# Mutating a nanobody against a Periweissella thioesterase family protein

The surface this nanobody covers is made almost entirely of β-strands, with a bit of loop at one side, and it mixes nonpolar, polar and charged side chains. It belongs to a thioesterase family protein from Periweissella, and the sequence below may be just one domain of that protein.

Target: MIAIGTQNKLSLTVTLADTAVTFKSGSLPVLATPRLIALCEEAACQLIESTLENQQTTVGTLINVQHLAASPIGQTVTVTCTLIAHKDRKFQFAIEAIDAQQVVAQGYHERVLVDADKFMKKISDK

Starting nanobody (VHH, 113 residues): DVQLVESGGGLVQPGGSLRLSCAASESISNIFTLAWYRQGPGEQRELVAVIFLDGRTFYADSVKGRFTISRDNAKNMVYLLMSNLRPEDTAVYYCNRVTPGPWGQGTQVTVSS

Structure prediction before any mutation:
Amino acid sequence: MIAIGTQNKLSLTVTLADTAVTFKSGSLPVLATPRLIALCEEAACQLIESTLENQQTTVGTLINVQHLAASPIGQTVTVTCTLIAHKDRKFQFAIEAIDAQQVVAQGYHERVLVDADKFMKKISDK
Amino acid sequence: DVQLVESGGGLVQPGGSLRLSCAASESISNIFTLAWYRQGPGEQRELVAVIFLDGRTFYADSVKGRFTISRDNAKNMVYLLMSNLRPEDTAVYYCNRVTPGPWGQGTQVTVSS
Repeated sequence: MIAIGTQNKLSLTVTLADTAVTFKSGSLPVLATPRLIALCEEAACQLIESTLENQQTTVGTLINVQHLAASPIGQTVTVTCTLIAHKDRKFQFAIEAIDAQQVVAQGYHERVLVDADKFMKKISDK
Repeated sequence: DVQLVESGGGLVQPGGSLRLSCAASESISNIFTLAWYRQGPGEQRELVAVIFLDGRTFYADSVKGRFTISRDNAKNMVYLLMSNLRPEDTAVYYCNRVTPGPWGQGTQVTVSS
């Protein structure tokens, strides 16, 4: 059983491919908010990966993150994801991202445990 | 880094109550998540309660229903109201960000049967 308070950290050094102009989420060559959000989700997935049995995965159901500061190309951003609750199939996380200068993002994320085959079949039968 | 000073610990009987306080050296209005941790004798430090800037709270199962975390951003204070205390709640209690910065000295809570 994974303990509440368990953390995972992931870092990204911003390249042109990671920027808002490339993601079409803005016109500036700074880390795109959706790219930062993807890093947050990746950190959460890694954090709980060891608790998953065969055929299990999680799907993201809520992401509520404030992107507080811009990070230019070459800047390294580190996300820390902390498990703050786990009940039944739901995992809830606190998110914080920092660079060398400041806190650049903070927020909250939820994921739900699913059986991969059952989940995909349900979607296919729509 | 913000300095956090814990206080309010003490000796209580089982079933008793205590309110812990955490005074911050700087404004906490920009700190999105704050938390109380505890460390019992010979144990690892564990997260017991979290409070978000929007007031949302989360608790470890061992304290849910008995502890209440709150924050007063105007006074730069974080609180932990502990009720129905049990001997297993004996620990040094610390406040910090959810992603911890430097630890304070903590405040000792002893629940003696």

Numbering runs sequentially along each chain and does not follow an antibody scheme. All structures and outcomes here are computed predictions about the interface, not measurements. Each step mutates the template, meaning the best design so far, and is compared with it. Mutations are always in the binder.

## Step 1: p.Phe52Tyr

The p.Phe52Tyr variant shows poorer predicted binding. Binder Phe52, in CDR2, rests against target Ile84, Ala94 and Tyr108, a largely nonpolar patch. With tyrosine there, the complex cannot be modelled with confidence. The only addition is a hydroxyl, which may shed its water without finding a hydrogen-bond partner. Phe52 stays.

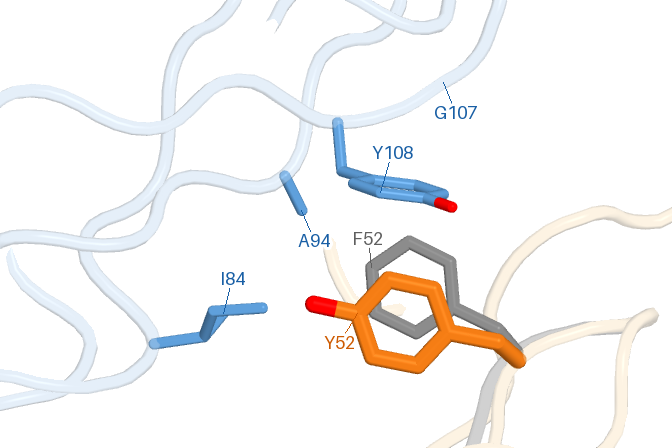
Binder p.Phe52Tyr near target Ile84, Ala94 and Tyr108, with the old side chain gray, the new one orange and target residues blue. Dashes in these pictures mark polar contacts in a single prediction; the description keeps to bonds found in a majority of the models.

## Step 2: p.Phe58Leu and p.Thr99Gln

With p.Phe58Leu and p.Thr99Gln, the modelled hold on the target is looser than the template's. Binder Phe58 (CDR2) spans target Ile84, Ala85, Gln92 and Tyr108, while binder Thr99 (CDR3) sits against target Thr80. The variant has no reliable placement. Losing a broad ring or adding a longer polar chain could each be responsible, and neither mutation is kept.

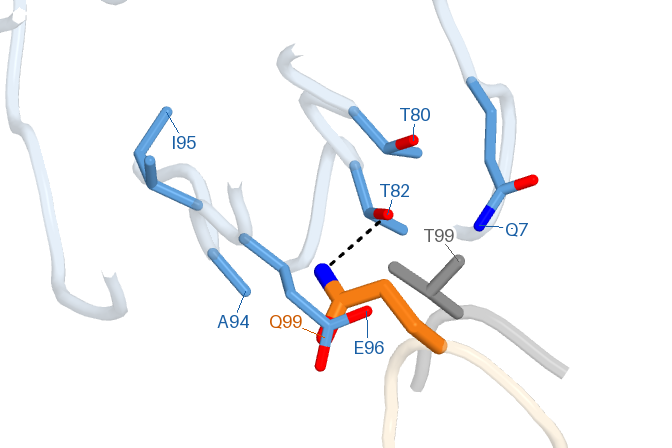
Binder p.Thr99Gln near target Thr80, Thr82 and Glu96.

## Step 3: p.Asn30Arg and p.Phe58Met

Combining p.Asn30Arg with p.Phe58Met gives a predicted loss in affinity. Binder Asn30 (CDR1) only grazes target Gln106, so Phe58 has more contact to lose. Still, arginine adds bulk and charge, and with the new binding position uncertain, the two effects cannot be separated. The template is unchanged.

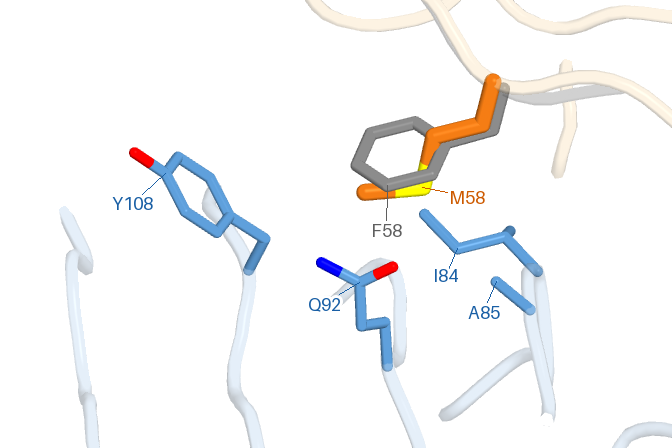
Binder p.Phe58Met near target Ile84, Ala85, Gln92 and Tyr108.

## Step 4: p.Phe32Tyr and p.Thr99Val

Once p.Phe32Tyr and p.Thr99Val are in the sequence, affinity is expected to be higher. Binder Tyr32 (CDR1) lies against target Gln106 and Gly107, just as phenylalanine does. Glycine has no side chain, so a flat ring can approach the strand closely. Binder Val99 keeps the contact with target Thr80 and adds one with Glu96.

Valine has roughly threonine's shape, with a methyl in place of the hydroxyl, and may fit better against the carbon portions of those side chains. Neither mutation can be credited alone, and both enter the template.

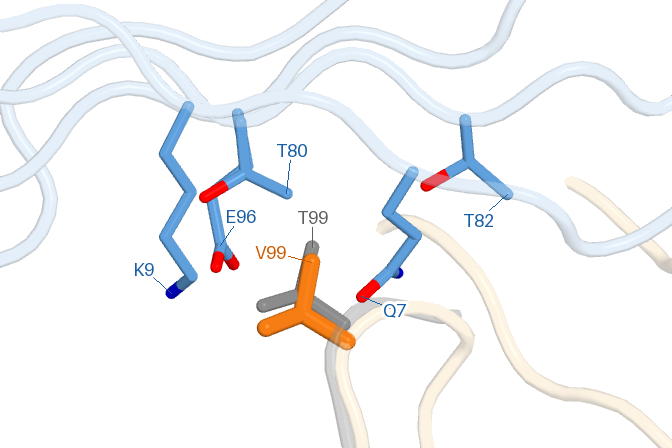
Binder p.Thr99Val near target Thr80, Thr82 and Glu96.

## Step 5: p.Phe58Met

The p.Phe58Met variant shows much poorer binding in the model. In this template, binder Phe58 contacts target Ile84, Gln92 and Tyr108. Methionine on its own leaves the complex without a dependable arrangement. It is also hydrophobic, so the position probably needs the ring's flat, rigid shape as well. Phe58 is retained.

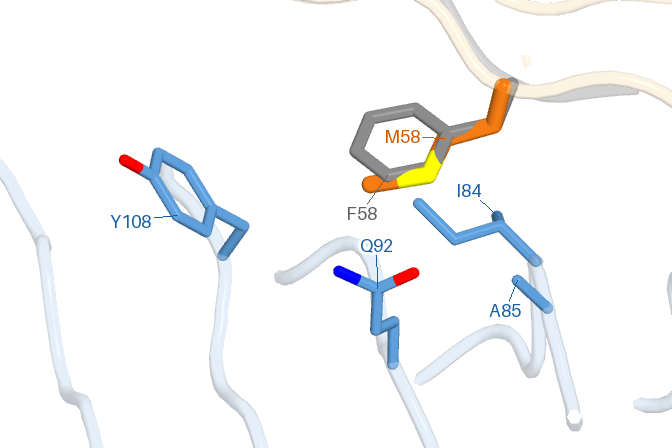
Binder p.Phe58Met alongside target Ile84, Gln92 and Tyr108.

## Step 6: p.Phe52Ser

Judged against the template, the p.Phe52Ser variant's predicted hold is far looser. Serine replaces the ring covering target Ile84, Ala94 and Tyr108 with a short polar group, and no convincing complex emerges. It likely leaves that patch poorly covered and, like tyrosine, offers a hydroxyl to a nonpolar surface. The mutation is dropped.

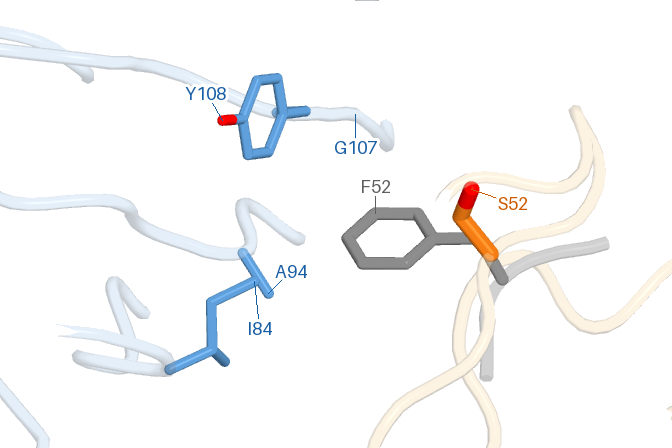
Binder p.Phe52Ser near target Ile84, Ala94 and Tyr108.

## Step 7: p.Tyr32Leu and p.Arg56Trp

For p.Tyr32Leu with p.Arg56Trp, the calculation gives a large loss in affinity. The pair removes the binder's ring from target Gln106 and Gly107, and swaps the CDR2 arginine lying against target Tyr108 for a bulky indole. Arginine can sit favorably along an aromatic face, so either change could hurt. The variant's placement is too uncertain to say which, and both are discarded.

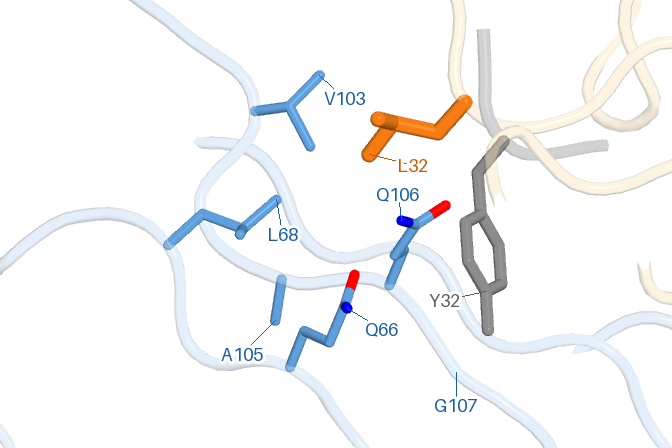
Binder p.Tyr32Leu near target Gln66, Gln106 and Gly107.

## Step 8: p.Arg56Lys and p.Phe58Met

With p.Arg56Lys and p.Phe58Met in place, affinity is predicted to be much lower. Both original residues touch target Tyr108, and the variant cannot be positioned reliably. Lysine keeps the charge but lacks arginine's flat guanidinium group. Since p.Phe58Met alone already causes a large predicted loss, this says little about lysine. The template stands.

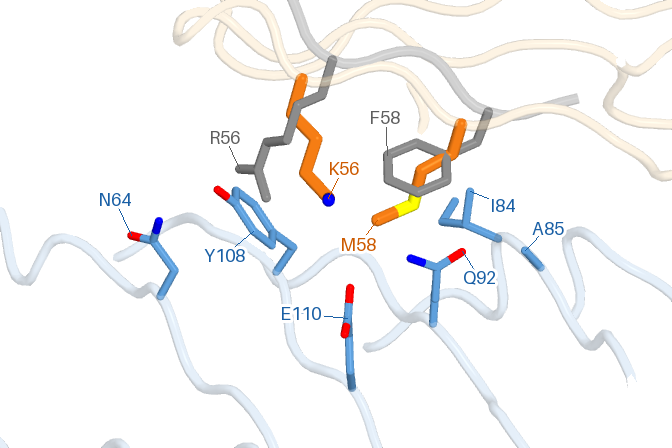
Binder p.Arg56Lys and p.Phe58Met near target Ile84, Gln92, Tyr108 and Glu110.

## Step 9: p.Pro100Leu

The p.Pro100Leu variant shows far poorer computed binding. Binder Pro100 (CDR3) only brushes target Gln7, so its contacts do not explain why leucine yields no trustworthy complex. Proline restricts the backbone and may hold the preceding CDR3 residues in position. Pro100 stays.

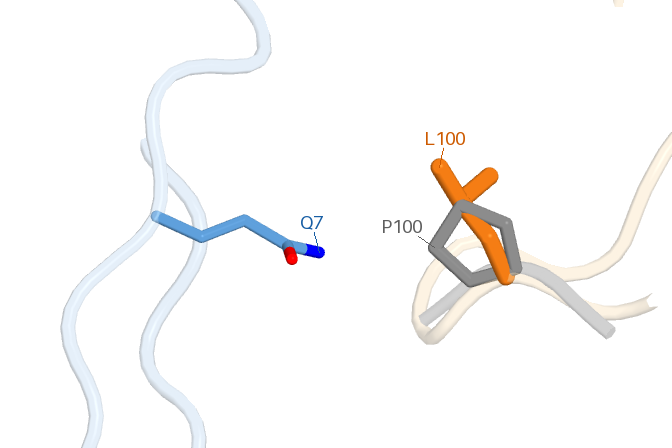
Binder p.Pro100Leu beside target Gln7.

## Step 10: p.Tyr32Ile and p.Val99Asn

With p.Tyr32Ile and p.Val99Asn, the modelled hold is much looser than the template's. Isoleucine removes the ring over target Gln106 and Gly107, and asparagine puts a polar amide where valine meets target Thr80 and Glu96. The resulting complex is uncertain, and the loss could come from either site. Neither is carried forward.

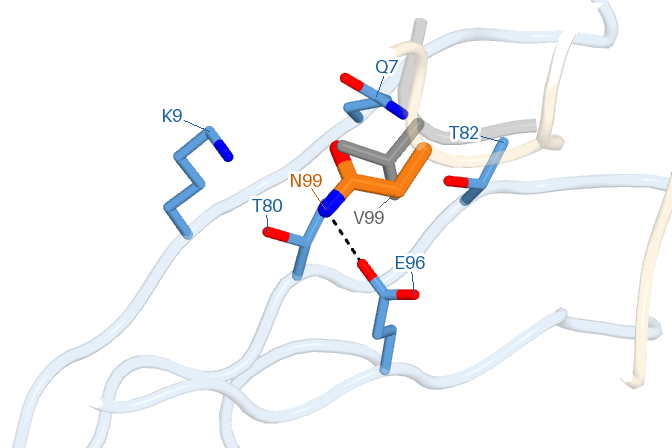
Binder p.Val99Asn near target Thr80, Thr82 and Glu96.

## Step 11: p.Tyr32Val

Variant p.Tyr32Val, modelled against the target, suffers a large loss in affinity. This isolates binder position 32: without the ring on target Gln106 and Gly107, there is no well-defined binding position. A short, branched side chain probably cannot cover that flat stretch. Lack of a ring may also contribute in the leucine and isoleucine variants. Tyr32 remains.

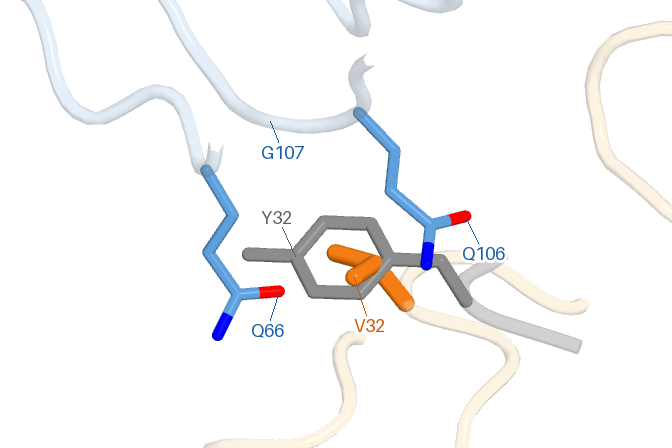
Binder p.Tyr32Val near target Gln66, Gln106 and Gly107.

## Step 12: p.Val98Ile

Once p.Val98Ile is in the sequence, predicted affinity is higher. Binder Val98 (CDR3) makes a backbone hydrogen bond to target Gln7 and leans against Thr82. Isoleucine preserves both and also reaches target Ala94. It keeps valine's β-branching and adds one carbon, which plausibly fills spare room beside the small alanine. Ile98 joins the template.

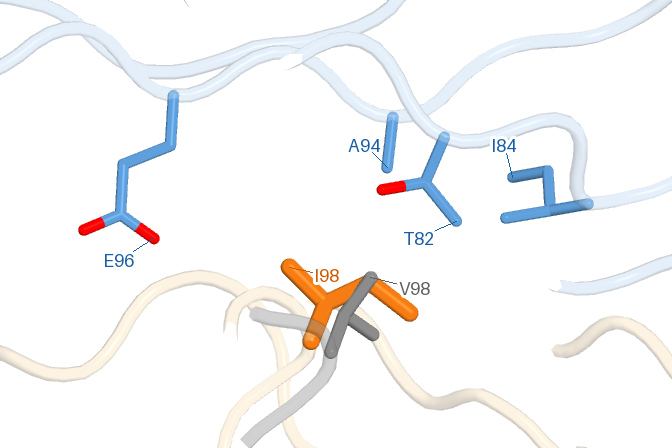
Binder p.Val98Ile near target Thr82, Ile84 and Ala94.

## Step 13: p.Phe58Leu

The p.Phe58Leu variant shows much poorer predicted binding. Binder Phe58 again lies across target Ile84, Gln92 and Tyr108, and leucine gives no credible complex. Both aliphatic replacements have now lost as single mutations, which supports a need for the broad aromatic face. Phe58 is kept.

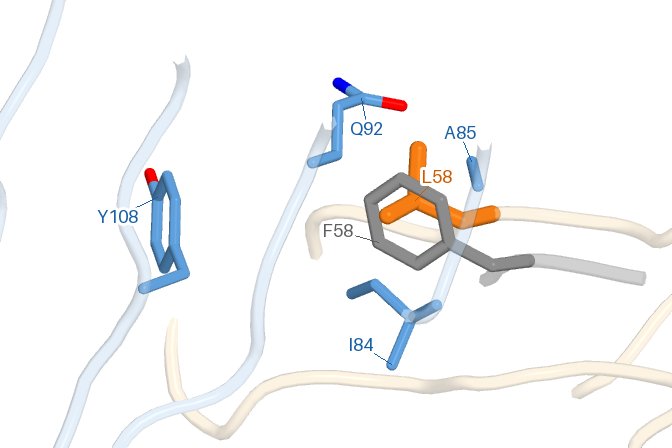
Binder p.Phe58Leu near target Ile84, Gln92 and Tyr108.

## Step 14: p.Tyr32Thr and p.Phe52Tyr

Carrying p.Tyr32Thr and p.Phe52Tyr, the binder is expected to hold far more loosely than the template. Threonine takes the ring away from target Gln106 and Gly107, while tyrosine brings a hydroxyl to the patch of target Ile84, Ala94 and Tyr108. The variant has no dependable placement. Earlier steps make both mutations suspect, but their shares are unknown, and both are set aside.

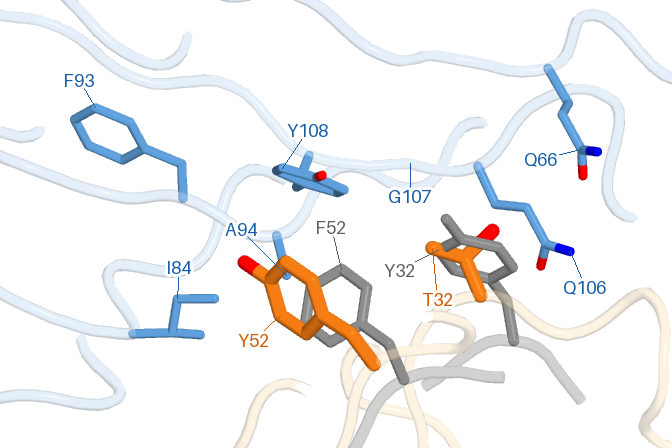
Binder p.Tyr32Thr and p.Phe52Tyr near target Ile84, Ala94, Gln106, Gly107 and Tyr108.

## Step 15: p.Phe52Leu

Variant p.Phe52Leu brings a computed gain in affinity. Of phenylalanine's partners, target Ile84, Ala94 and Tyr108, leucine keeps only Tyr108. Binder Phe58 also loses its contact with Tyr108. The additions are in CDR1: binder Asn30 and Tyr32 each form a backbone hydrogen bond to target Gln106, and binder Thr33 now meets target Ala94.

A smaller side chain may let CDR1 settle closer to the sheet. Leucine stays nonpolar, unlike serine and tyrosine, which could explain the different outcomes. Leu52 goes into the template.

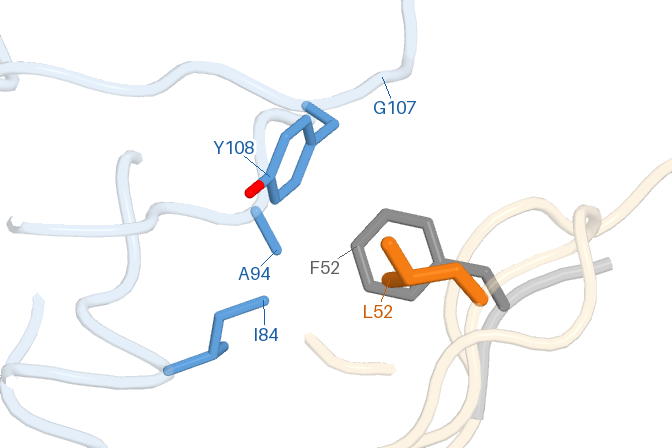
Binder p.Phe52Leu near target Ile84, Ala94 and Tyr108.

## Step 16: p.Arg97Gly

Once p.Arg97Gly is introduced, affinity is predicted to be far lower. Binder Arg97 (CDR3) forms a salt bridge with target Glu96, whereas glycine makes no consistent contact. Binder Phe58 regains target Tyr108, but that does not compensate. The lost charge pair is the likely cause, though glycine may also loosen the loop. Arg97 stays.

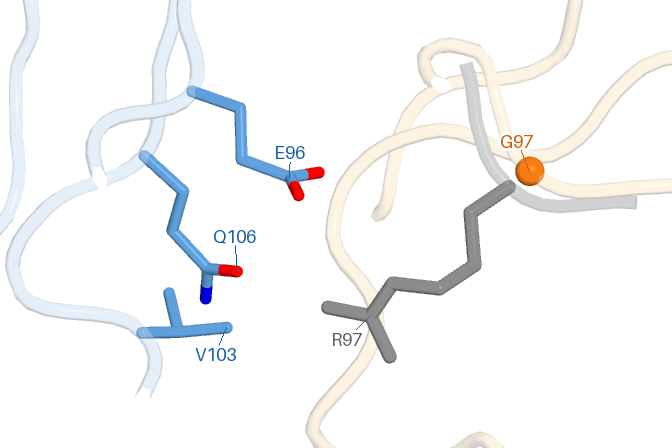
Binder p.Arg97Gly near target Glu96, Val103 and Gln106.

## The resulting design

The best design overall is the one from step 15, carrying p.Phe32Tyr, p.Phe52Leu, p.Val98Ile and p.Thr99Val. It is predicted to bind far better than the starting nanobody, and its interface is modelled with confidence.

Final sequence: DVQLVESGGGLVQPGGSLRLSCAASESISNIYTLAWYRQGPGEQRELVAVILLDGRTFYADSVKGRFTISRDNAKNMVYLLMSNLRPEDTAVYYCNRIVPGPWGQGTQVTVSS

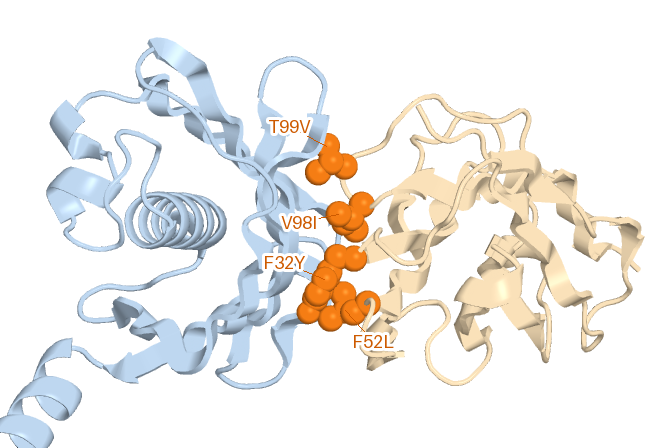
The whole final complex, with the target pale blue, the binder pale orange and side chains that differ from the start as orange spheres.

## What this target wants from a binder

The predictions favor aromatic rings at two binder positions: 32, over target Gln106 and Gly107, and 58, over target Ile84 and Ala85. At 52, beside target Tyr108, they favor a medium-sized nonpolar residue, with leucine ahead of phenylalanine.

In CDR3, they favor Arg97 paired with target Glu96, Ile98 reaching target Thr82 and Ala94, and proline at 100. Val99 fits against target Thr80 and Glu96, although it is only introduced together with Tyr32. Backbone hydrogen bonds to target Gln7 and Gln106 complete the modelled interface, along with binder Thr33 on target Ala94, Leu47 on Ile4 and Gly5, Val50 on Ile84, and Arg56 on Tyr108. The preferences of these last four binder positions are never tested in isolation.

The predictions argue against swapping the ring at 32 or 58 for an aliphatic chain, putting a hydroxyl at 52, removing the salt bridge at 97, or replacing Pro100 with leucine. Polar amides at 99 are also doubtful, but that evidence comes only from paired mutations.